Antibody Fv designs against a peptidase S24/S26A/S26B/S26C domain-containing protein

Target sequence: MARGDRVLGWFPVRRVRVRGPSMAPTLADGDVVVVRRSRMPAAGDVVLVRWTSRPGQLSVKRAVRPVDGGWFVLGDNEFGSTDSRELGPAEVLGVVPWRLWPRPRRLPARTPR

Starting heavy (HC) and light (LC) chains, each numbered sequentially: VH: QVQLVQSGAEVKKPGSSVKVSCKASGGTSNNLDISWVRQAPGQGLEWMGWILSELGKTNYAQKFQGRVIITADESSNTAYMELNSLKSEDTAVYYCAKFEFVVKKKKGKTIYKRSVIWGQGTMVTVSS VL: DIVLTQTPLSLPVSLGDQASISCRSSQSLVHSNGNTRLHWYLQKPGQSPKLLIYKVSNRASGVPDRFSGSGSGTDFTLKISRVEAEDLGVYFCSQGLGIFFPTFGAGTKLELK

In silico complex, binder last:
């Protein structure tokens, strides 16, 4: 199984296409985002994750809090997301600070408490 | 073992407000990701709203939007539900609840089972 | 708006009986990710509710194997193979992501004849 660093490679920044509705309205299906490689997100960051329970599956979610085995993460589409509420902890591979396409926009971070 | 301990029973007049507390203790995390559910006497369960304390995010059921305020105080590890403009129909037991995972290890794999922890309930009586 | 209809509302039994409780949803509970977000709770007299079954058929931690859940789409059943005194109380079906956005059925009271 590839590690998270192999998914992003040795480059510190990569582009990733969003699939599915789970981050609506923040991100839509087909949006292209920038992922900065990092394993140390802050609460409220938009993150790229790999699921411990489904190791071949990557997702873009919002980091909520650290937990045993990774991070508890949620989609911004609260009812329409498959996230830690169903899949358990996720391994954070990187932080997603920007959407590049269809228009560049800095992604809002929620204030950590 | 996480425990949720709620404040004691209250008797209120119509038109007043009530604020029920829910203190989390004995847990491994300091999160206050708390949902509130009420149960009128002889009735079923009715969801009111939730808070994700780390994000400062709340979500309220449409029926209670504008009357309910759910907050958390991280320093005391306590969540609160305040219900305003009380009516006799608000007479109910009010519960807080928290979602948890139970971690199991099997053949070197980690398995996560669902668990839900409930407070003991707080009876709120609204009578004239 | 999803409505959950439970039948029967009252189920008198003798200890050792098999019990069966039905929950019908006004619309399909199958999410686009394939999960069916239907759960069962037991509320014993004088106690808070407790999760019994999540996602149709998965027993929660500590729930004995005499409890089983089944069903699909809009029709769901909770069965108790041999009723014990500790099983008496009110059973609720629920839809949602556990305690996130739940809708509850009206309940089925399991009581002694």
């Amino acid at each position: 199984m590839a590690r998270g660093d192999r998914v992003l490679g040795w480059f510190p920044v990569r582009r990733v296409r969003v699939r599915g509705p789970s981050m609506a309205p923040t991100l839509a299906d087909g949006d292209v985002v920038v992922v900065r490689r990092s394993r140390m997100p802050a609460a409220g960051d938009v993150v790229l994750v790999r699921w411990t329970s489904r190791p071949g599956q990557l997702s873009v979610k919002r980091a909520v809090r650290p937990v045993d085995g990774g991070w508890f993460v949620l989609g911004d589409n609260e009812f329409g997301s498959t996230d830690s509420r169903e899949l358990g902890p996720a391994e954070v591979l990187g932080v997603v600070p920007w959407r590049l396409w269809p228009r560049p926009r800095r992604l809002p971070a929620r204030t950590p408490r | 073992q996480v425990q949720l301990v709620q404040s004691g029973a209250e008797v209120k007049k119509p038109g007043s407000s009530v604020k029920v507390s829910c203190k989390a203790s004995g847990g491994t995390s300091n999160n206050l990701d708390i949902s509130w559910v009420r149960q009128a006497p002889g009735q079923g369960l009715e969801w009111m709203g939730w808070i994700l304390s780390e994000l400062g995010k709340t979500n309220y059921a449409q029926k209670f939007q504008g009357r309910v305020i759910i907050t958390a105080d991280e320093s005391s590890n306590t969540a609160y539900m305040e219900l305003n403009s009380l009516k006799s129909e608000d007479t109910a037991v009010y519960y807080c609840a928290k979602f948890e995972f139970v971690v199991k290890k099997k053949k070197g794999k980690t398995i996560y089972k669902r668990s839900v922890i409930w407070g003991q309930g707080t009876m709120v009586t609204v009578s004239s | 708006d999803i409505v959950l209809t439970q039948t029967p509302l009252s189920l008198p039994v003798s200890l050792g009986d098999q019990a069966s409780i039905s929950c019908r949803s006004s619309q399909s509970l199958v999410h686009s990710n394939g999960n069916t977000r239907l759960h069962w709770y037991l509320q014993k007299p004088g106690q808070s509710p407790k999760l019994l079954i999540y996602k149709v058929s998965n027993r929660a931690s500590g729930v004995p194997d005499r409890f089983s859940g089944s069903g699909s789409g809009t029709d769901f059943t909770l069965k108790i193979s041999r009723v014990e005194a500790e099983d008496l109380g009110v059973y609720f079906c629920s839809q949602g992501l556990g305690i996130f956005f739940p809708t509850f059925g009206a309940g089925t009271k399991l009581e002694l004849k």

Every structure and outcome here reflects a computed prediction of the interface, not a laboratory measurement.

Against the target, the HC Leu55His + HC Phe99Met candidate was predicted to perform far worse than the parent sequence. Leu55 in CDR-H2 had rested on target Val64, and Phe99 in CDR-H3 on target Phe72. No reliable pose emerged, perhaps because polar histidine and flexible methionine fitted these hydrophobic spots less well.

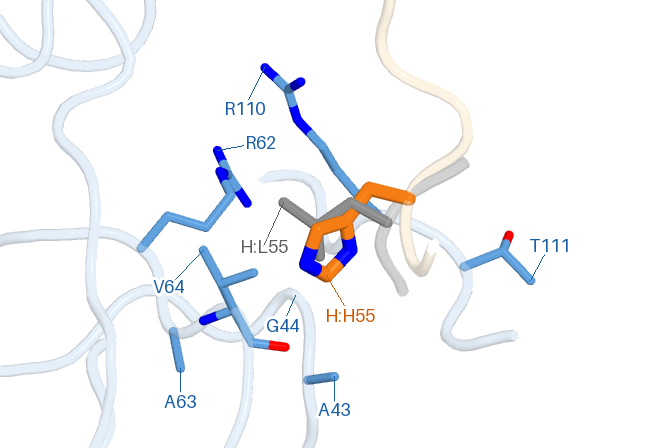
HC Leu55His overlaid on the parent pose near target Arg62, Val64 and Arg110, with the old side chain gray, the new one orange and target residues blue. Here and below, any dashes link polar atoms that lie close in one sampled model; only those that persist from model to model count as bonds in the text.

With HC Phe101Tyr + LC Leu97Glu, the binder was expected to bind much less avidly, and its placement became uncertain. HC Phe101 had lain against target Phe72 and Gly88, and LC Leu97 in CDR-L3 against target Arg85 and Glu86. Both mutations added polarity to packing positions, and the glutamate may have repelled Glu86.

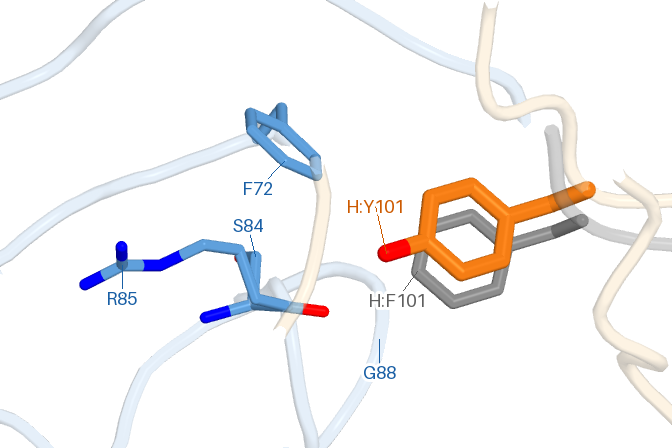
HC Phe101Tyr overlaid on the parent pose near target Phe72 and Gly88.

With HC Gly56Ala + HC Phe99Tyr, the modelled hold on the target loosened. Gly56 had only grazed target Arg113, while Phe99 met target Phe72. With no dependable pose, either a stiffer CDR-H2 or a poorly accommodated hydroxyl could have been responsible.

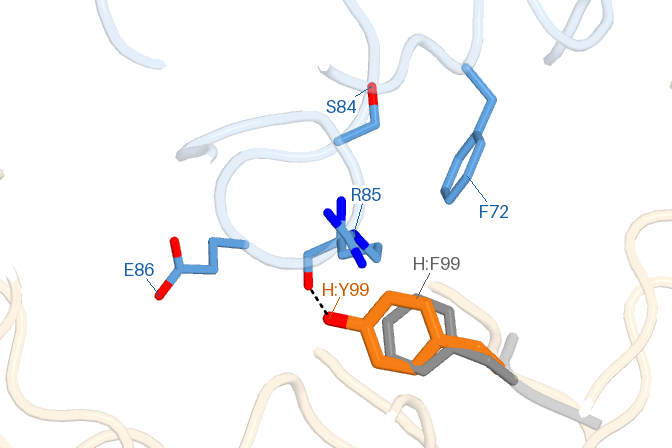
HC Phe99Tyr beside target Phe72 and Arg85.

The HC Tyr112Lys + LC Arg37Lys candidate fared far worse than the parent sequence in prediction. Tyr112 in CDR-H3 had covered target Pro89. Arg37 in CDR-L1 had formed a salt bridge with target Glu86 and hydrogen bonds to the backbone of Phe79 and Ser81. The complex was left unresolved, but lysine plausibly replaced neither a flat ring nor arginine's spread of donors.

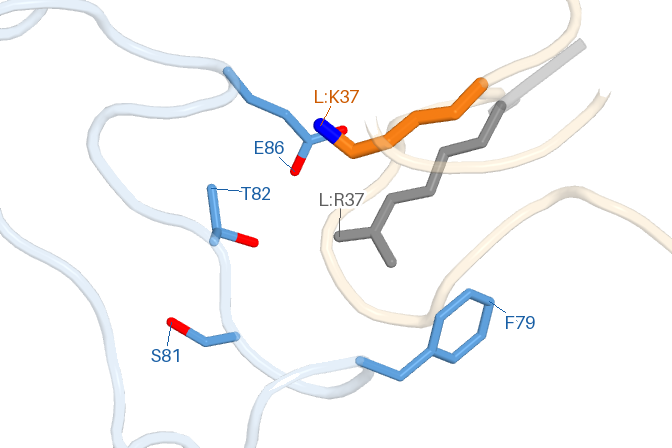
LC Arg37Lys overlaid on the parent pose near target Phe79, Ser81 and Glu86.

With HC Asp33Thr + HC Leu52Ile, the binder was expected to bind more avidly, and this became the parent sequence. Position 33 in CDR-H1 traded its salt bridge with target Arg65 for a hydrogen bond, and position 52 in CDR-H2 eased away from target Leu74. Nearby, HC Glu54 gained packing on target Val64 and HC Leu55 on target Arg62, while HC Lys57 escaped the like charge of target Arg110. The benefit may have come from the loop settling differently.

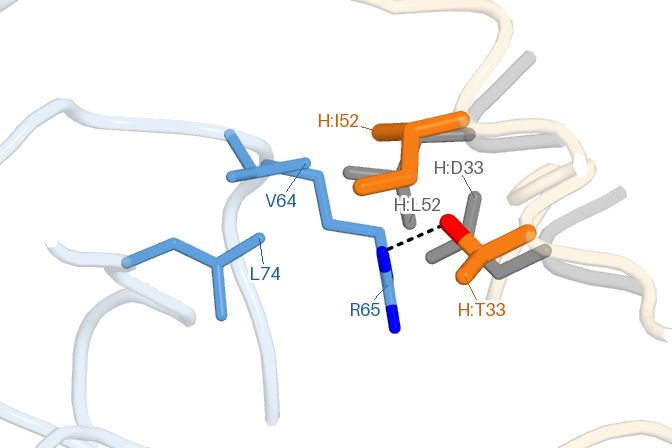
HC Asp33Thr + HC Leu52Ile beside target Val64, Arg65 and Leu74.

With HC Phe101Leu + HC Tyr112Trp + LC Leu97Pro, the predicted hold tightened, and all three were carried forward. Leu101 kept the contacts with target Phe72, Gly88 and Pro89. Trp112 left target Thr52 and spread across Leu87, Gly88 and Pro89, while Pro97 kept target Arg85 but gave up Glu86. HC Lys57 and LC Arg37 also gained hydrogen bonds to the target backbone. The broad indole may have suited this loop, though no mutation was tested alone.

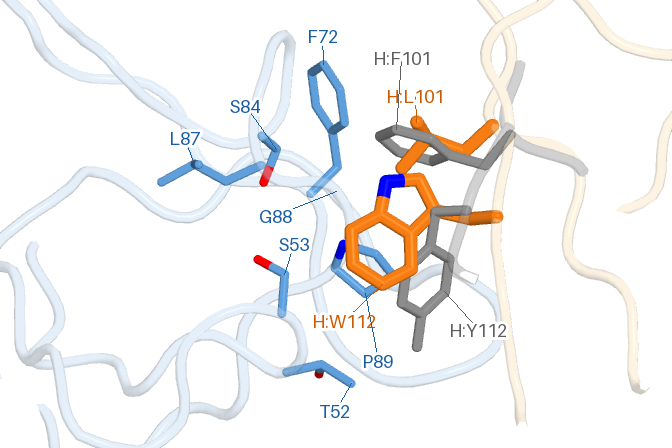
HC Tyr112Trp + HC Phe101Leu beside target Phe72, Leu87, Gly88 and Pro89.

Against the target, HC Trp50Lys + HC Ile52Arg + HC Arg114Lys was computed to do far worse than the parent sequence, with no convincing pose. Trp50 in CDR-H2 had leaned on target Glu78 and Ile52 on target Leu74, while Arg114 in CDR-H3 brushed target Arg85. Replacing two packing residues with flexible cations probably cost more than attraction to Glu78 could repay.

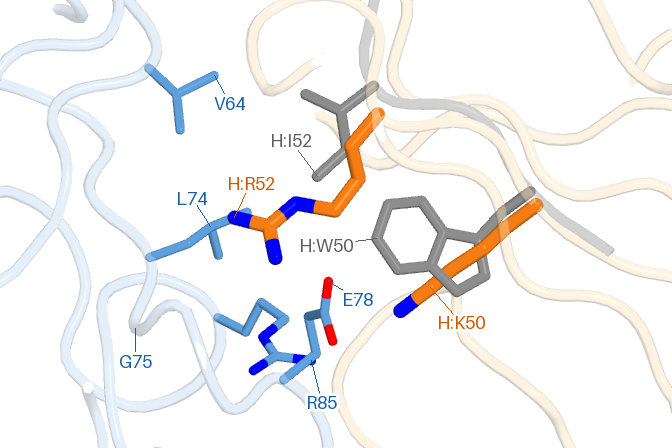
HC Ile52Arg + HC Trp50Lys overlaid on the parent pose near target Leu74 and Glu78.

With HC Ser29Gly + LC Pro97Lys + LC Phe100Leu, expected binding was much weaker. Position 29 in CDR-H1 lost a faint contact with target Arg65. Lys97 reached target Phe79 and the Glu78 backbone, but put a positive charge beside Arg85. Leu100 in CDR-L3 kept target Arg85 and lost Leu74. Repulsion and reduced packing may have outweighed the new contacts.

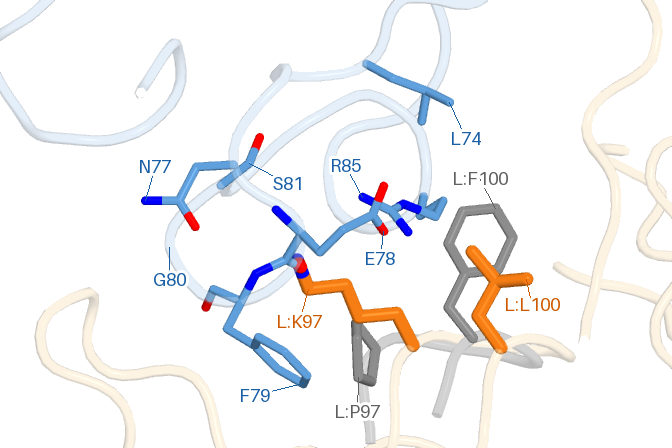
LC Pro97Lys + LC Phe100Leu beside target Leu74, Glu78, Phe79 and Arg85.

With HC Ser29Ala + HC Lys57Leu, the modelled hold loosened sharply. Neither new residue kept a lasting contact. Ser29 had contributed little, but Lys57 had supplied a salt bridge to target Glu78 and a hydrogen bond to the Asp76 backbone. Leucine could make neither, which was the likelier cause.

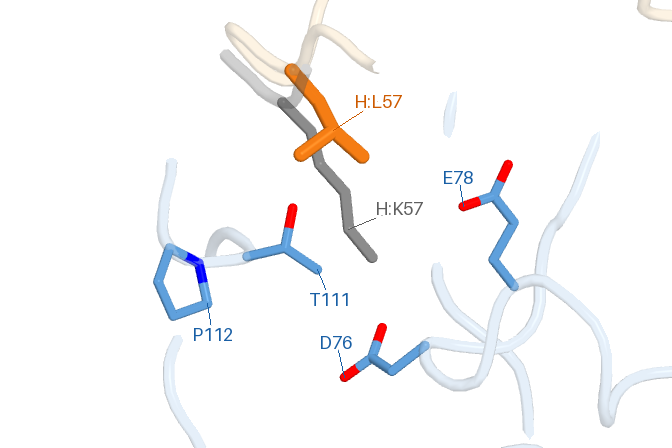
HC Lys57Leu beside target Asp76 and Glu78.

The HC Glu54Val + HC Val103Thr candidate was predicted to fall far below the parent sequence. Glu54 had paired with target Arg65 and packed against Val64, while Val103 in CDR-H3 touched target Asp68. No pose could be trusted, but valine necessarily forfeited the salt bridge.

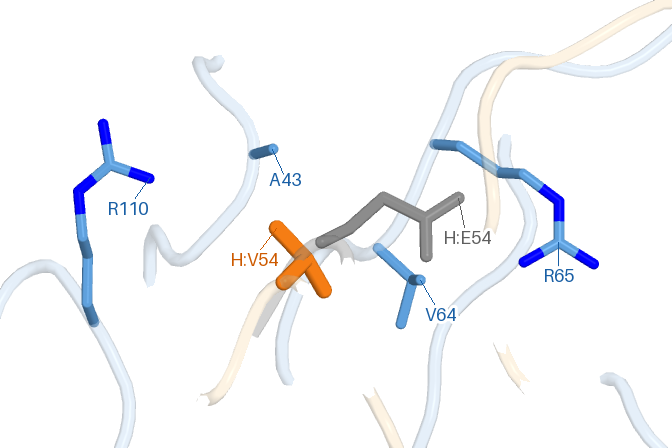
HC Glu54Val overlaid on the parent pose near target Val64 and Arg65.

With HC Glu54Thr + HC Val103Thr + HC Trp112Phe, the binder was expected to bind far less avidly and had no well-defined placement. Threonine at 54 offered target Arg65 no charge, and phenylalanine had less surface to lay over target Leu87 to Pro89. The effect of Thr103, at the Asp68 contact, could not be separated out.

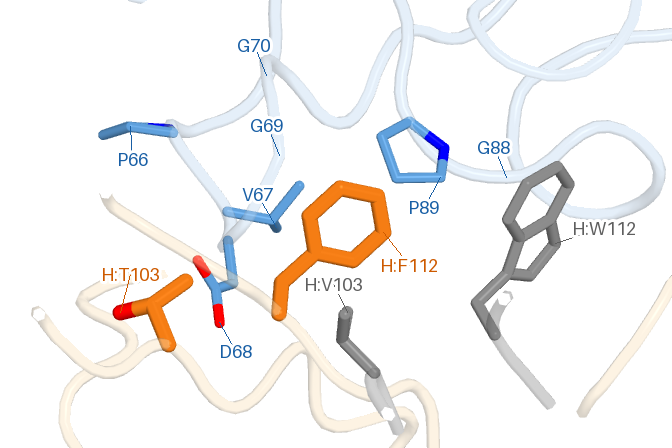
HC Trp112Phe + HC Val103Thr overlaid on the parent pose near target Asp68, Gly88 and Pro89.

With HC Glu54Ile + HC Val103Asn + LC His31Thr, the computed hold slackened greatly, leaving the pose in doubt. His31 in CDR-L1 had only skimmed target Phe79, Gly80 and Thr82, and position 103 again turned polar at the Asp68 contact. Losing the acidic partner of target Arg65 was a recurring suspect.

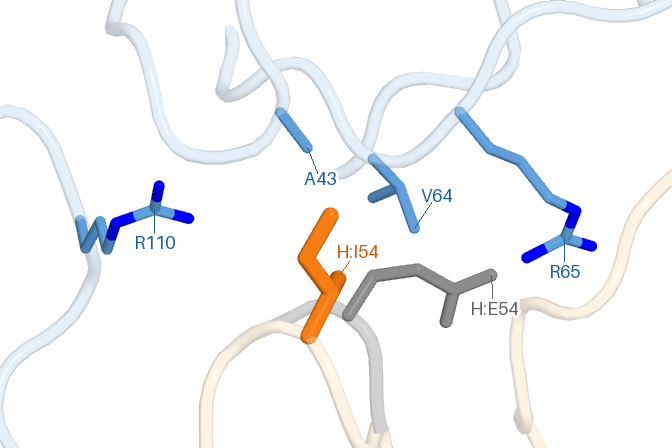
HC Glu54Ile overlaid on the parent pose near target Val64 and Arg65.

Against the target, LC Arg37Ile + LC Phe101Tyr was predicted to perform worse than the parent sequence. Tyr101 in CDR-L3 kept its packing on target Glu78 and Phe79 and added a hydrogen bond to Glu78. Ile37, however, lost the Glu86 salt bridge and both backbone hydrogen bonds, apparently too much for one new bond to offset.

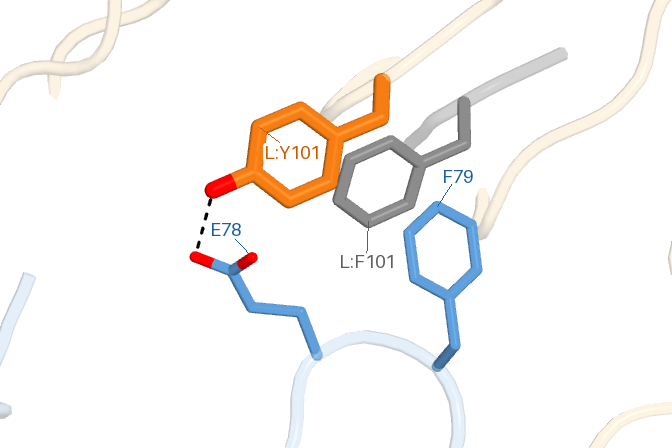
LC Phe101Tyr beside target Glu78 and Phe79.

With HC Glu54Val + HC Arg114Ser, the binder was expected to bind less avidly. Ser114 stayed as marginal at target Arg85 as arginine had been. Val54 still met target Val64, but Arg65 lost both its salt bridge and its hydrogen bond from HC Thr33, suggesting that packing alone was insufficient here.

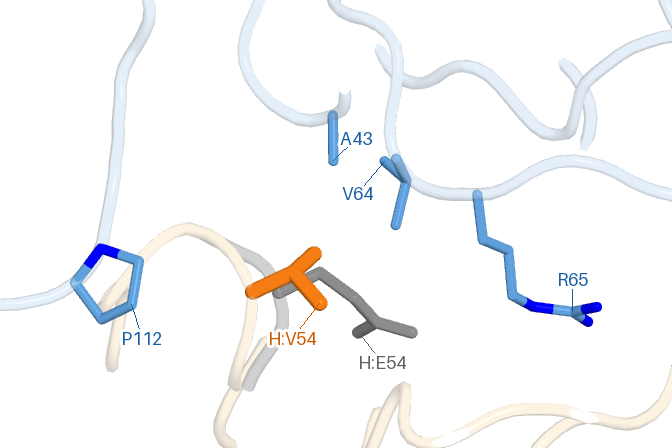
HC Glu54Val beside target Val64 and Arg65.

With HC Glu54Asp + LC Pro97Gly, the predicted hold weakened markedly. Asp54 retained target Val64 and the Arg65 salt bridge, so missing charge did not explain the result. Gly97 almost lost touch with target Arg85, and HC Lys57 lost its bond to the Asp76 backbone. A floppier CDR-L3 or the shorter acid may have been responsible.

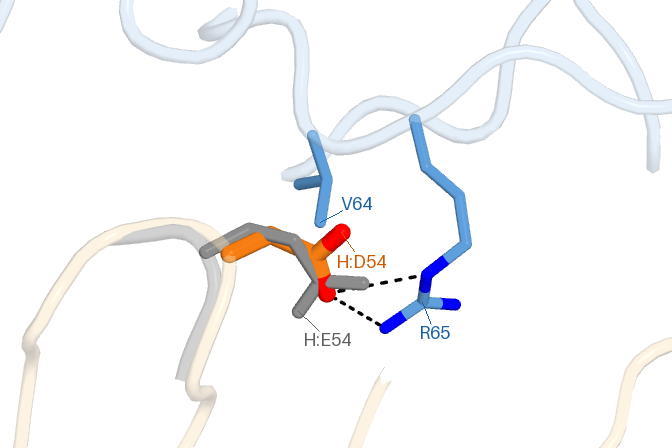
HC Glu54Asp beside target Val64 and Arg65.

The HC Val103Thr + LC Asn35Ile candidate was predicted to outperform the parent sequence, and both mutations were kept. Thr103, similar in shape to valine, still packed on target Asp68 and added a hydrogen bond to it. Ile35 in CDR-L1 exchanged a hydrogen bond to target Glu86 for packing, and HC Trp112 also reached Glu86, although HC Lys57 again approached target Arg110. The earlier Thr103 candidates had therefore probably suffered from their accompanying mutations.

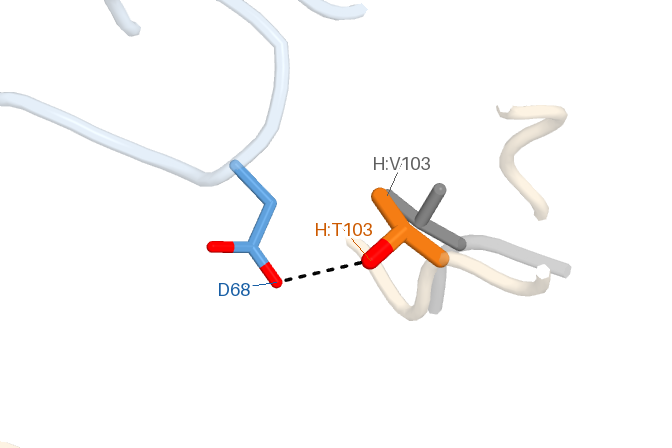
HC Val103Thr beside target Asp68.

That candidate was the best overall, with a confidently modelled interface and predicted binding far better than at the start. It carried HC Asp33Thr + Leu52Ile + Phe101Leu + Val103Thr + Tyr112Trp and LC Asn35Ile + Leu97Pro.

Final sequence: VH: QVQLVQSGAEVKKPGSSVKVSCKASGGTSNNLTISWVRQAPGQGLEWMGWIISELGKTNYAQKFQGRVIITADESSNTAYMELNSLKSEDTAVYYCAKFELVTKKKKGKTIWKRSVIWGQGTMVTVSS VL: DIVLTQTPLSLPVSLGDQASISCRSSQSLVHSNGITRLHWYLQKPGQSPKLLIYKVSNRASGVPDRFSGSGSGTDFTLKISRVEAEDLGVYFCSQGPGIFFPTFGAGTKLELK

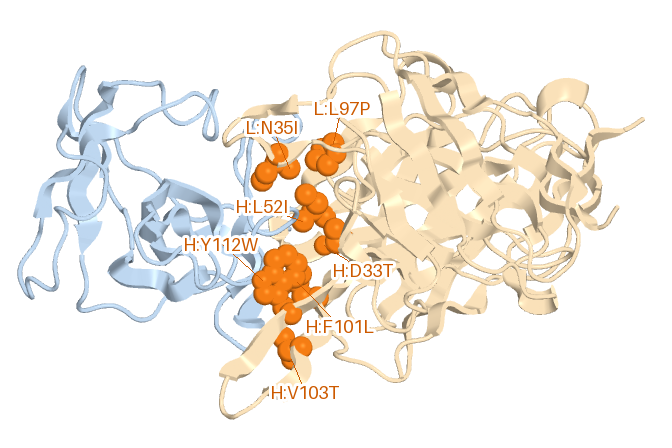
The whole final complex, with the target pale blue, the binder pale orange and side chains that differ from the start as orange spheres.

The predictions favored three charged anchors: HC Glu54 on target Arg65, HC Lys57 on target Glu78, and LC Arg37 on target Glu86 and the nearby backbone. Small hydroxyl side chains suited HC 33 and HC 103, facing target Arg65 and Asp68. Around these, the favored surface was nonpolar: HC Phe99 and Leu101 on target Phe72, HC Trp112 along target Glu86 to Pro89, HC Trp50 and Ile52 at target Glu78 and Leu74, and LC Pro97, Phe100 and Phe101 around target Phe79 and Arg85.

The predictions argued against replacing the anchors, even with the same charge, against charged residues at HC 50, 52 or 112, and against charge or glycine at LC 97. Because every candidate combined mutations, these preferences remained inferences about individual positions.